# Designing a minibinder against holo-[acyl-carrier-protein] synthase

This site on holo-[acyl-carrier-protein] synthase from Bacilli poses a mixed chemical problem. A patch of phenylalanines and isoleucines is bordered by arginines, lysines and an exposed loop, so a binder has to cover greasy surface while accommodating charges and backbone polar groups.

Target sequence: MIKGIGIDIIELSRVREIIARQSKFVERILTINEKSKFETLTEARKVEFLAGRFAAKEAFSKAMGTGIGKELSFLDIEIGTDGFGKPFIVKPGIQAHLSISHSREYAVAQVIIEE

Starting binder, a 94-residue helical design: DEEDDLDEMLEEIENADMNSEEFEDEVDDLVIIMFFSFYEKQPNSDNSDTHSKFMDKMVEVWDLLDEVVDEGDEEVFKKLIKALKEMLDIVKNQ

This is the structural model for those sequences.
Amino acid sequence: MIKGIGIDIIELSRVREIIARQSKFVERILTINEKSKFETLTEARKVEFLAGRFAAKEAFSKAMGTGIGKELSFLDIEIGTDGFGKPFIVKPGIQAHLSISHSREYAVAQVIIEE
Amino acid sequence: DEEDDLDEMLEEIENADMNSEEFEDEVDDLVIIMFFSFYEKQPNSDNSDTHSKFMDKMVEVWDLLDEVVDEGDEEVFKKLIKALKEMLDIVKNQ
């Protein structure tokens, strides 16, 4: 049974600006494991990665029905990649389905939570 | 609506235990959401004074937050809350 659905979209240009101006931004959105992967990427890929992860975490919070806040922080959500490179929700450990897509200008993420 | 959510987050932080394990994350989450809310409302311009003021206040907030986390000083906590309120005013009154 589907418990919740969330979707989010973000402009890559906004993400590019914040990465360039405020390095602490990355540390406050990405978990340690996510940051480790982020640091291996080219500059263009870093923007896509952070935007995708931000959109995914927003979409997850919407699917949970809580939004980001007291009950659910950005750092409470971790996204990994499987052996095929497909992104998935590592924590929290609930039945969640994630898809992330991007174009030159946008990143979009959708989350479906089952129970 | 979105501004009401920001008001609620700030109120929760103002009433929070600054020594709790969750405090730093709660403040960070509010700052991140205020940042994206600010850029949603700003035309892609032009209003460089307001943009600079917002970014400067964000840096101030994160510096104060680091100090609260390290020391747990109630006077620094009050300064942090004041700075967060100033950030939110910039978001609301642009």

Every structure and outcome here comes from computed models of the complex, not from measurement. Each trial makes swaps in the binder and is compared with the parent sequence, meaning the best design up to that point.

## The Arg28 rim and the hydrophobic patch

Trial 1 changes glutamate 24 to aspartate and aspartate 28 to lysine, and is predicted to destabilize the complex. Both original helix 2 residues form salt bridges with target Arg28. A shorter acid and a reversed charge could each upset that pairing, but the variant has no reliable pose to inspect.

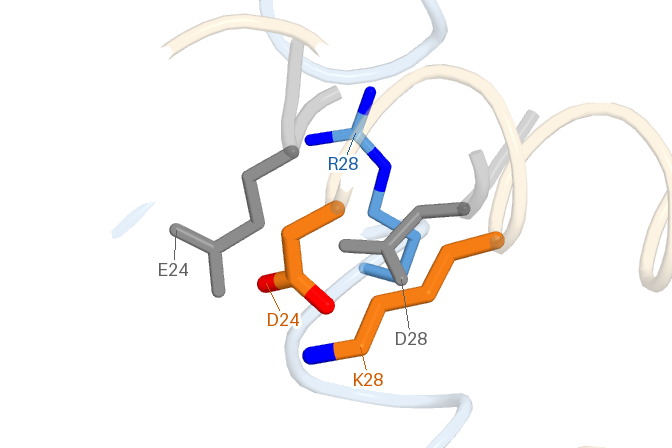
Aspartate 28 to lysine and glutamate 24 to aspartate near target Arg28, with old side chains gray, new ones orange and target residues blue. Each close-up shows one of several predicted models, with close polar atoms joined by dashes; the text counts only contacts that most of the models share.

Trial 2 combines aspartate 28 to alanine, phenylalanine 36 to leucine and glutamate 40 to alanine, and scores level with the parent sequence. In the parent, Phe36 lies against target Ile10, Phe25 and Phe54, while Glu40 has no consistent partner. The variant's placement is uncertain, so the tie says little about what is dispensable. Neither ties nor losses are carried forward.

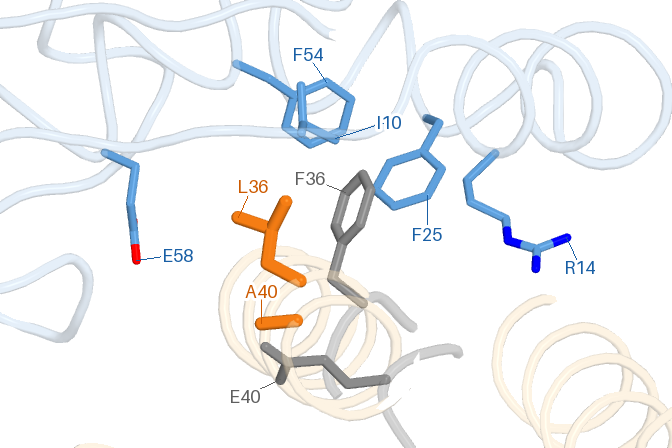
Phenylalanine 36 to leucine and glutamate 40 to alanine, with target Ile10, Phe25 and Phe54.

In trial 3, glutamate 26 to aspartate with methionine 58 to tryptophan leaves predicted affinity about the same. Either acid only grazes target Lys70. On helix 3, Trp58 keeps target Ile18 and trades Gln22 for Phe25, but binder Ile32 and Phe35 both lose that ring. The indole may simply take over surface that was already covered.

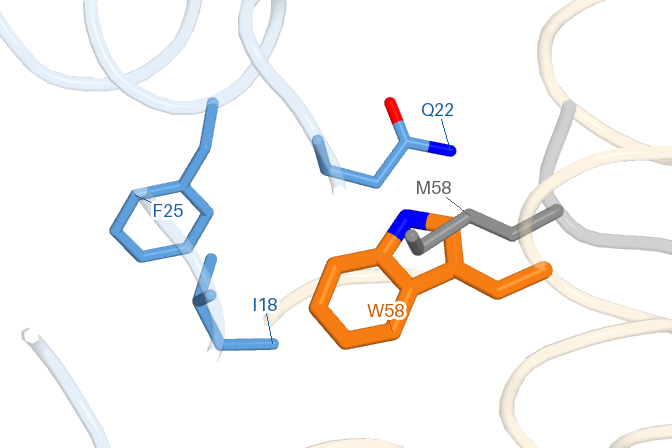
Methionine 58 to tryptophan, with target Ile18, Gln22 and Phe25.

Trial 4, aspartate 25 to threonine plus isoleucine 32 to valine, is predicted to stabilize the complex, and both swaps are kept. Position 25 remains peripheral, near target Ser73. Val32 still meets target Ile29, Phe54 and Phe74, while giving up Phe25 and Arg28. A smaller branched side chain may seat helix 2 more comfortably, though the threonine could also contribute.

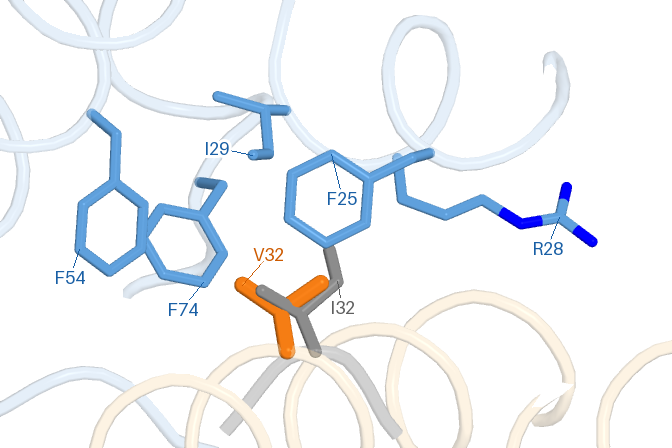
Isoleucine 32 to valine among target Phe25, Arg28, Ile29, Phe54 and Phe74.

## Along the target helix from Arg14 to Arg21

Trial 5 swaps histidine 51 to lysine, with no real change in score. His51, on helix 3, hydrogen-bonds to target Glu17, whereas the lysine only brushes it. Opposite charges do not guarantee a salt bridge.

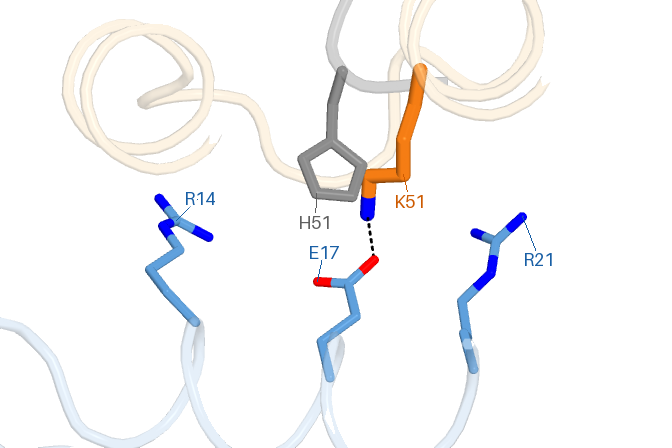
Histidine 51 to lysine, with target Arg14, Glu17 and Arg21.

Aspartate 56 to tryptophan and methionine 58 to phenylalanine make up trial 6, which scores below the parent sequence. The swaps remove an acid paired with target Arg21 and put a rigid ring where methionine meets target Ile18. Lost charge pairing or crowding could be responsible, but the pose is too uncertain to tell.

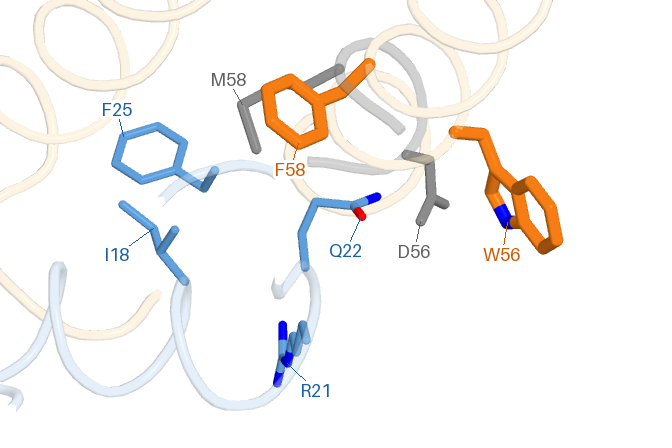
Methionine 58 to phenylalanine and aspartate 56 to tryptophan, with target Ile18, Arg21, Gln22 and Phe25.

## The central face of binder helix 2

Trial 7 pairs valine 32 to tyrosine with phenylalanine 36 to methionine, and predicted stability holds steady. Tyr32 reaches target Phe25 and Arg28 but loses Phe54. Met36 keeps target Phe54 and adds Glu58 at the expense of Ile10 and Phe25, while binder Glu40 gains a salt bridge to target Lys62. Moving the ring along the helix seems to redistribute packing without improving it.

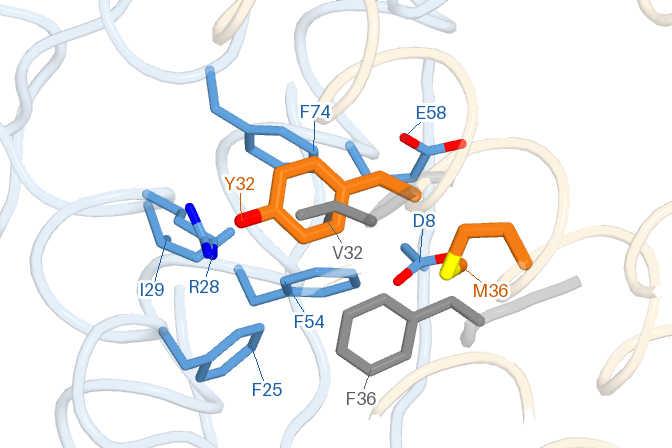
Valine 32 to tyrosine and phenylalanine 36 to methionine, with target Phe25, Arg28, Ile29, Phe54, Glu58 and Phe74.

Trial 8, phenylalanine 35 to methionine with aspartate 56 to glutamate, also ties. Met35 holds target Ile18 and Phe25 but not Arg14, and Glu56 drops the salt bridge to target Arg21. Binder Phe36 and Tyr39 pick up target Ile18, which may compensate.

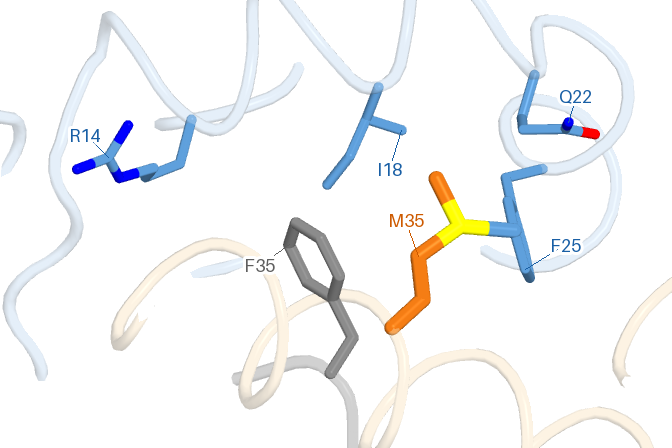
Phenylalanine 35 to methionine, with target Arg14, Ile18, Gln22 and Phe25.

Trial 9 changes only aspartate 28 to glycine and is expected to enhance affinity, so it joins the parent sequence. This is surprising, since glycine forfeits a salt bridge to target Arg28 and usually weakens a helix. However, binder Glu24 now lies against that arginine, and binder Tyr39 gains a hydrogen bond to target Glu17. The extra room may let the helix settle better.

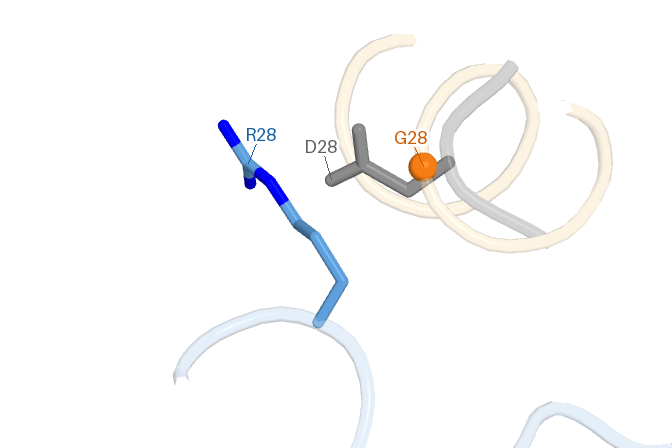
Aspartate 28 to glycine beside target Arg28.

## The connecting loop and the Arg14 edge

In trial 10, proline 43 to lysine and asparagine 44 to leucine are predicted to destabilize the complex. Neither loop position holds a target contact before or after, although binder Phe35 loses target Arg14. The contacts explain little, but proline and asparagine often shape turns, so the effect may be indirect.

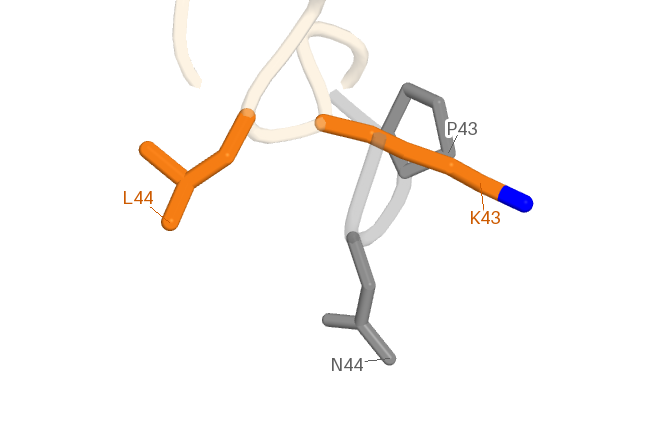
Proline 43 to lysine and asparagine 44 to leucine, with no target residue near enough to draw.

Trial 11, aspartate 5 to lysine with phenylalanine 35 to tyrosine, scores above the parent sequence and is adopted. Tyr35 preserves the ring's contacts with target Arg14, Ile18 and Phe25 and adds a hydrogen bond to the Arg14 backbone. That plausibly suits the border between greasy and polar surface. Lys5, on helix 1, also begins to graze target Ile68, so the credit cannot be divided.

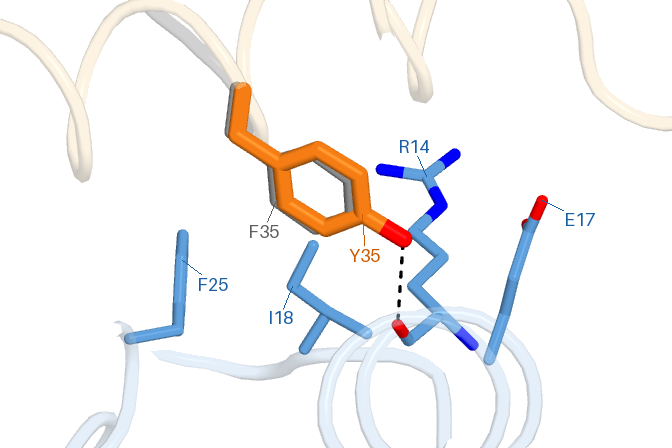
Phenylalanine 35 to tyrosine, with target Arg14, Glu17, Ile18 and Phe25.

## The Lys70 loop and the Lys24 rim

Glutamate 26 to tyrosine, in trial 12, makes no appreciable difference to predicted affinity. The glutamate hardly reaches target Lys70, whereas the tyrosine rests on Gly69 and Lys70 and hydrogen-bonds to the Lys70 backbone. Contacts on this exposed loop may be worth little.

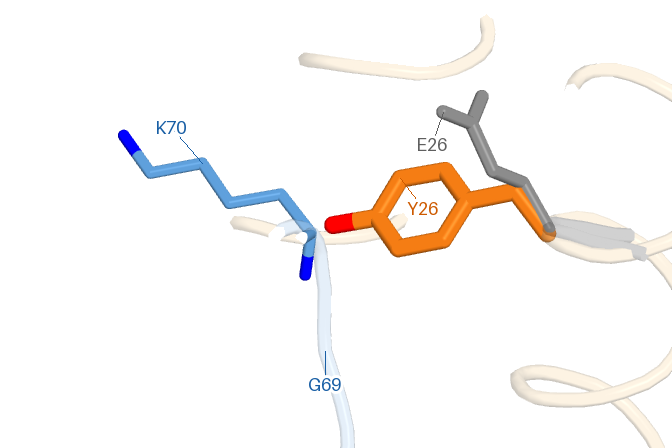
Glutamate 26 to tyrosine, with target Gly69 and Lys70.

Trial 13 makes aspartate 46 to serine and aspartate 66 to glutamine, and the score stays about even. Ser46 removes a like charge near target Glu17, but Gln66 gives up a salt bridge to target Lys24, and binder Tyr39 loses its bond to Glu17. These effects may cancel.

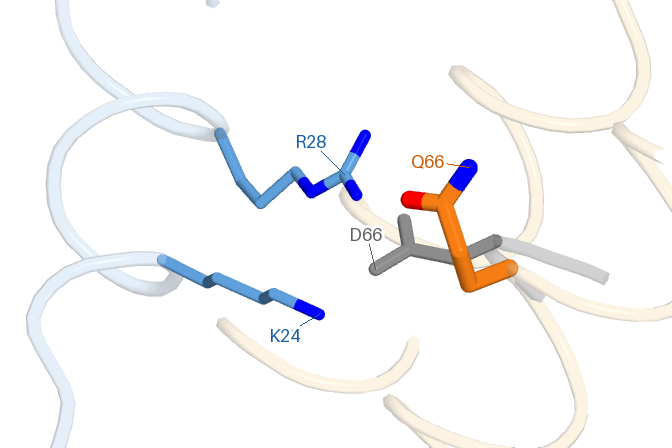
Aspartate 66 to glutamine, with target Lys24 and Arg28.

Trial 14 brings asparagine 19 to tyrosine, tyrosine 39 to methionine and tryptophan 62 to methionine. Together they are predicted to stabilize the complex, and all are retained. Position 19 stays off the interface, and Met39 keeps target Arg14 without the hydrogen bond to Glu17. Where Trp62 touched target Arg28 and hydrogen-bonded to Gln22, Met62 lies across Gln22, Lys24 and Phe25. Its flexibility may make room for binder Asp66, which regains a salt bridge to target Arg28, but no swap is isolated.

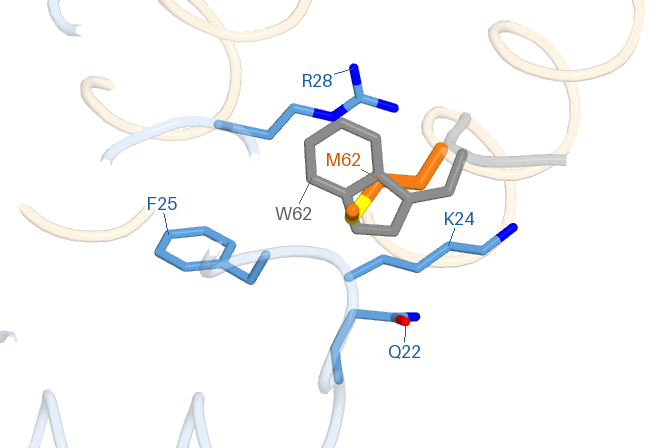
Tryptophan 62 to methionine, with target Gln22, Lys24, Phe25 and Arg28.

Trial 15, glutamate 12 to phenylalanine and threonine 25 to asparagine, scores on a par with the parent sequence. Position 12 leans on target Lys70 either way, and position 25 still skims target Ser73 and Leu75. Binder Met9 and Glu26 gain contacts with this loop, again without net benefit.

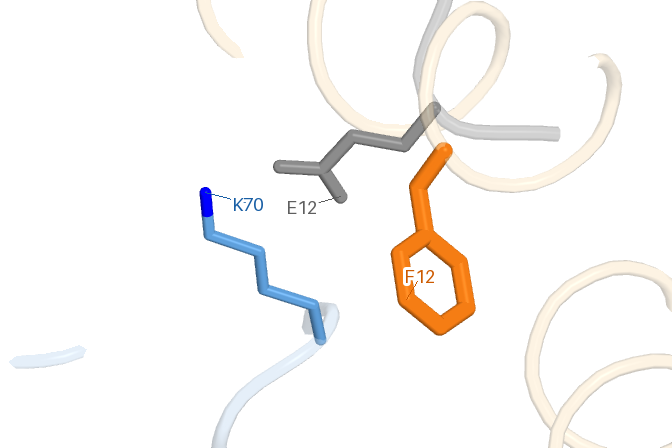
Glutamate 12 to phenylalanine beside target Lys70.

## Around target Ile68, Phe74 and Phe25

Trial 16 swaps aspartate 29 to glutamate and valine 59 to isoleucine, and is expected to reduce affinity sharply. Glu29 keeps the hydrogen bonds to target Ser73 and the Phe74 backbone but loses Ile68. Position 59 only grazes target Gln22 in either form. Elsewhere, binder Phe36 loses target Phe25 and binder Asp66 loses Arg28. The longer acid may preserve its bonds by displacing the helix, though the isoleucine cannot be excluded.

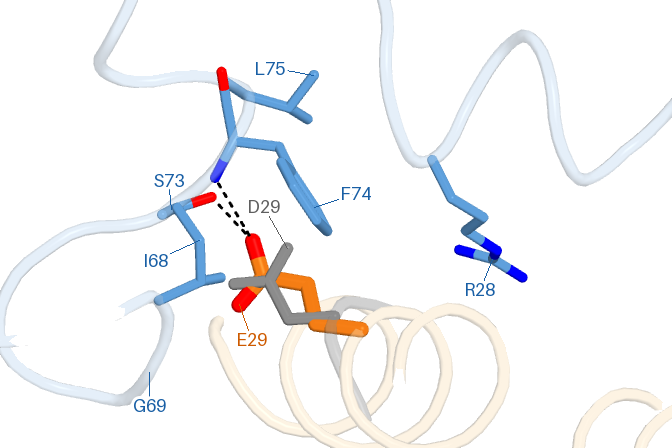
Aspartate 29 to glutamate, with target Ile68, Ser73 and Phe74.

Isoleucine 33 to asparagine with methionine 62 to alanine, trial 17, falls below the parent sequence. Asn33 exchanges nonpolar contact with target Ile68 and Phe74 for a hydrogen bond to the Ile68 backbone. Ala62 is too short to cover target Gln22, Lys24 and Phe25. Both swaps strip away packing, which the new bond probably cannot repay.

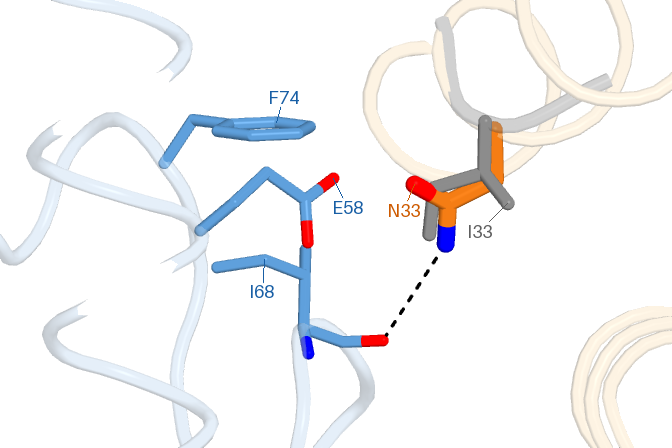
Isoleucine 33 to asparagine, with target Glu58, Ile68 and Phe74.

Trial 18, valine 32 to leucine alone, is predicted to destabilize the complex. In this parent, Val32 touches target Phe25, Arg28, Ile29, Phe54 and Phe74. Leucine misses Phe54, binder Asp29 loses its bond to the Phe74 backbone, and binder Tyr35 and Phe36 lose Phe25. Since tyrosine tied when Phe36 changed too, shape relative to the neighbors probably matters more than size alone.

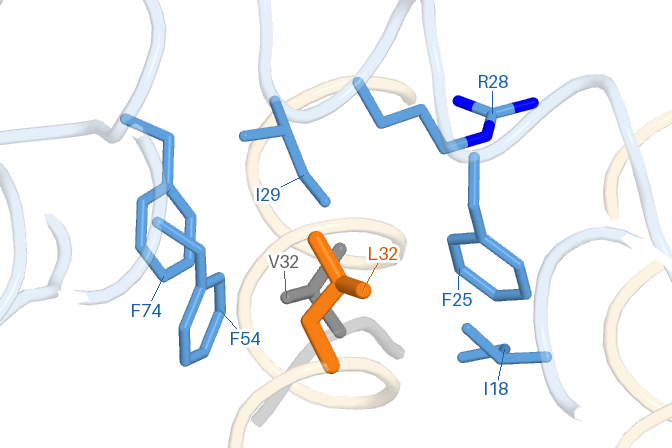
Valine 32 to leucine, with target Phe25, Arg28, Ile29, Phe54 and Phe74.

Trial 19 combines valine 31 to isoleucine with methionine 58 to leucine, is expected to enhance affinity, and is kept. Position 31 remains at the fringe of target Phe25. Leu58 holds target Ile18 and trades Phe25 for Gln22, while binder Asp56 forms its salt bridge with target Arg21. Leucine may position helix 3 better, although its share is not isolated.

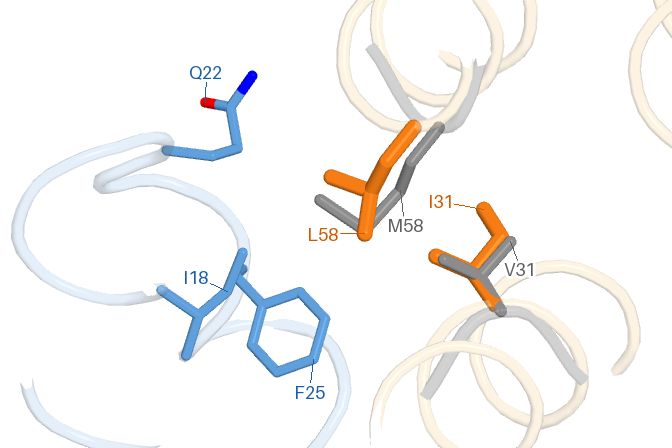
Methionine 58 to leucine and valine 31 to isoleucine, with target Ile18, Gln22 and Phe25.

## What this target wants from a binder

The best design carries the swaps from trials 4, 9, 11, 14 and 19. It scores far above the start, with a confidently predicted interface.

Final sequence: DEEDKLDEMLEEIENADMYSEEFETEVGDLIVIMYFSFMEKQPNSDNSDTHSKFMDKLVEVMDLLDEVVDEGDEEVFKKLIKALKEMLDIVKNQ

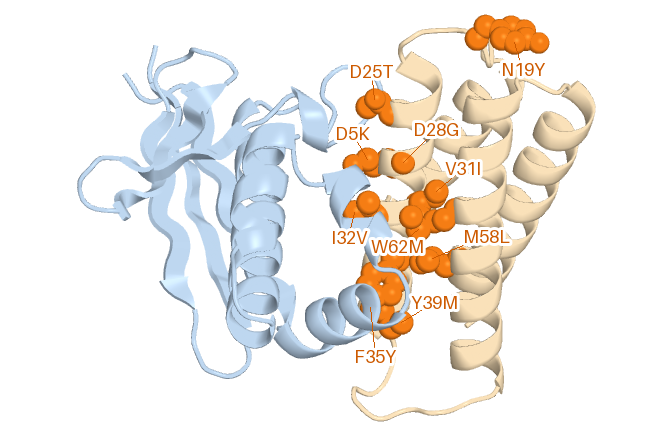
The final complex, with the target pale blue, the binder pale orange and side chains that differ from the start as orange spheres.

The predictions favor a closely fitted hydrophobic face on helix 2: compact Val32 among the target's phenylalanines, nonpolar Ile33 against target Ile68 and Phe74, and Phe36 over target Ile10, Val15, Phe25 and Phe54. Beside them, they favor a short acid at 29 bonding to target Ser73 and Phe74, glycine at 28, and a tyrosine at 35 that reaches the target's Arg14 backbone.

On helix 3, medium nonpolar side chains at 58 and 62 cover the target from Ile18 to Phe25. Binder Glu24, Asp56 and Asp66 meet the rim formed by target Arg28, Arg21 and Lys24.

The models argue against leucine at 32. More tentatively, because these swaps came in pairs, they disfavor a longer acid at 29, a polar residue at 33, alanine at 62, lysine at 28, paired aromatics at 56 and 58, and replacing Pro43 and Asn44. Extra contacts around target Lys70 bring no predicted gain, so fit at the center appears to matter more than added contact at the edge.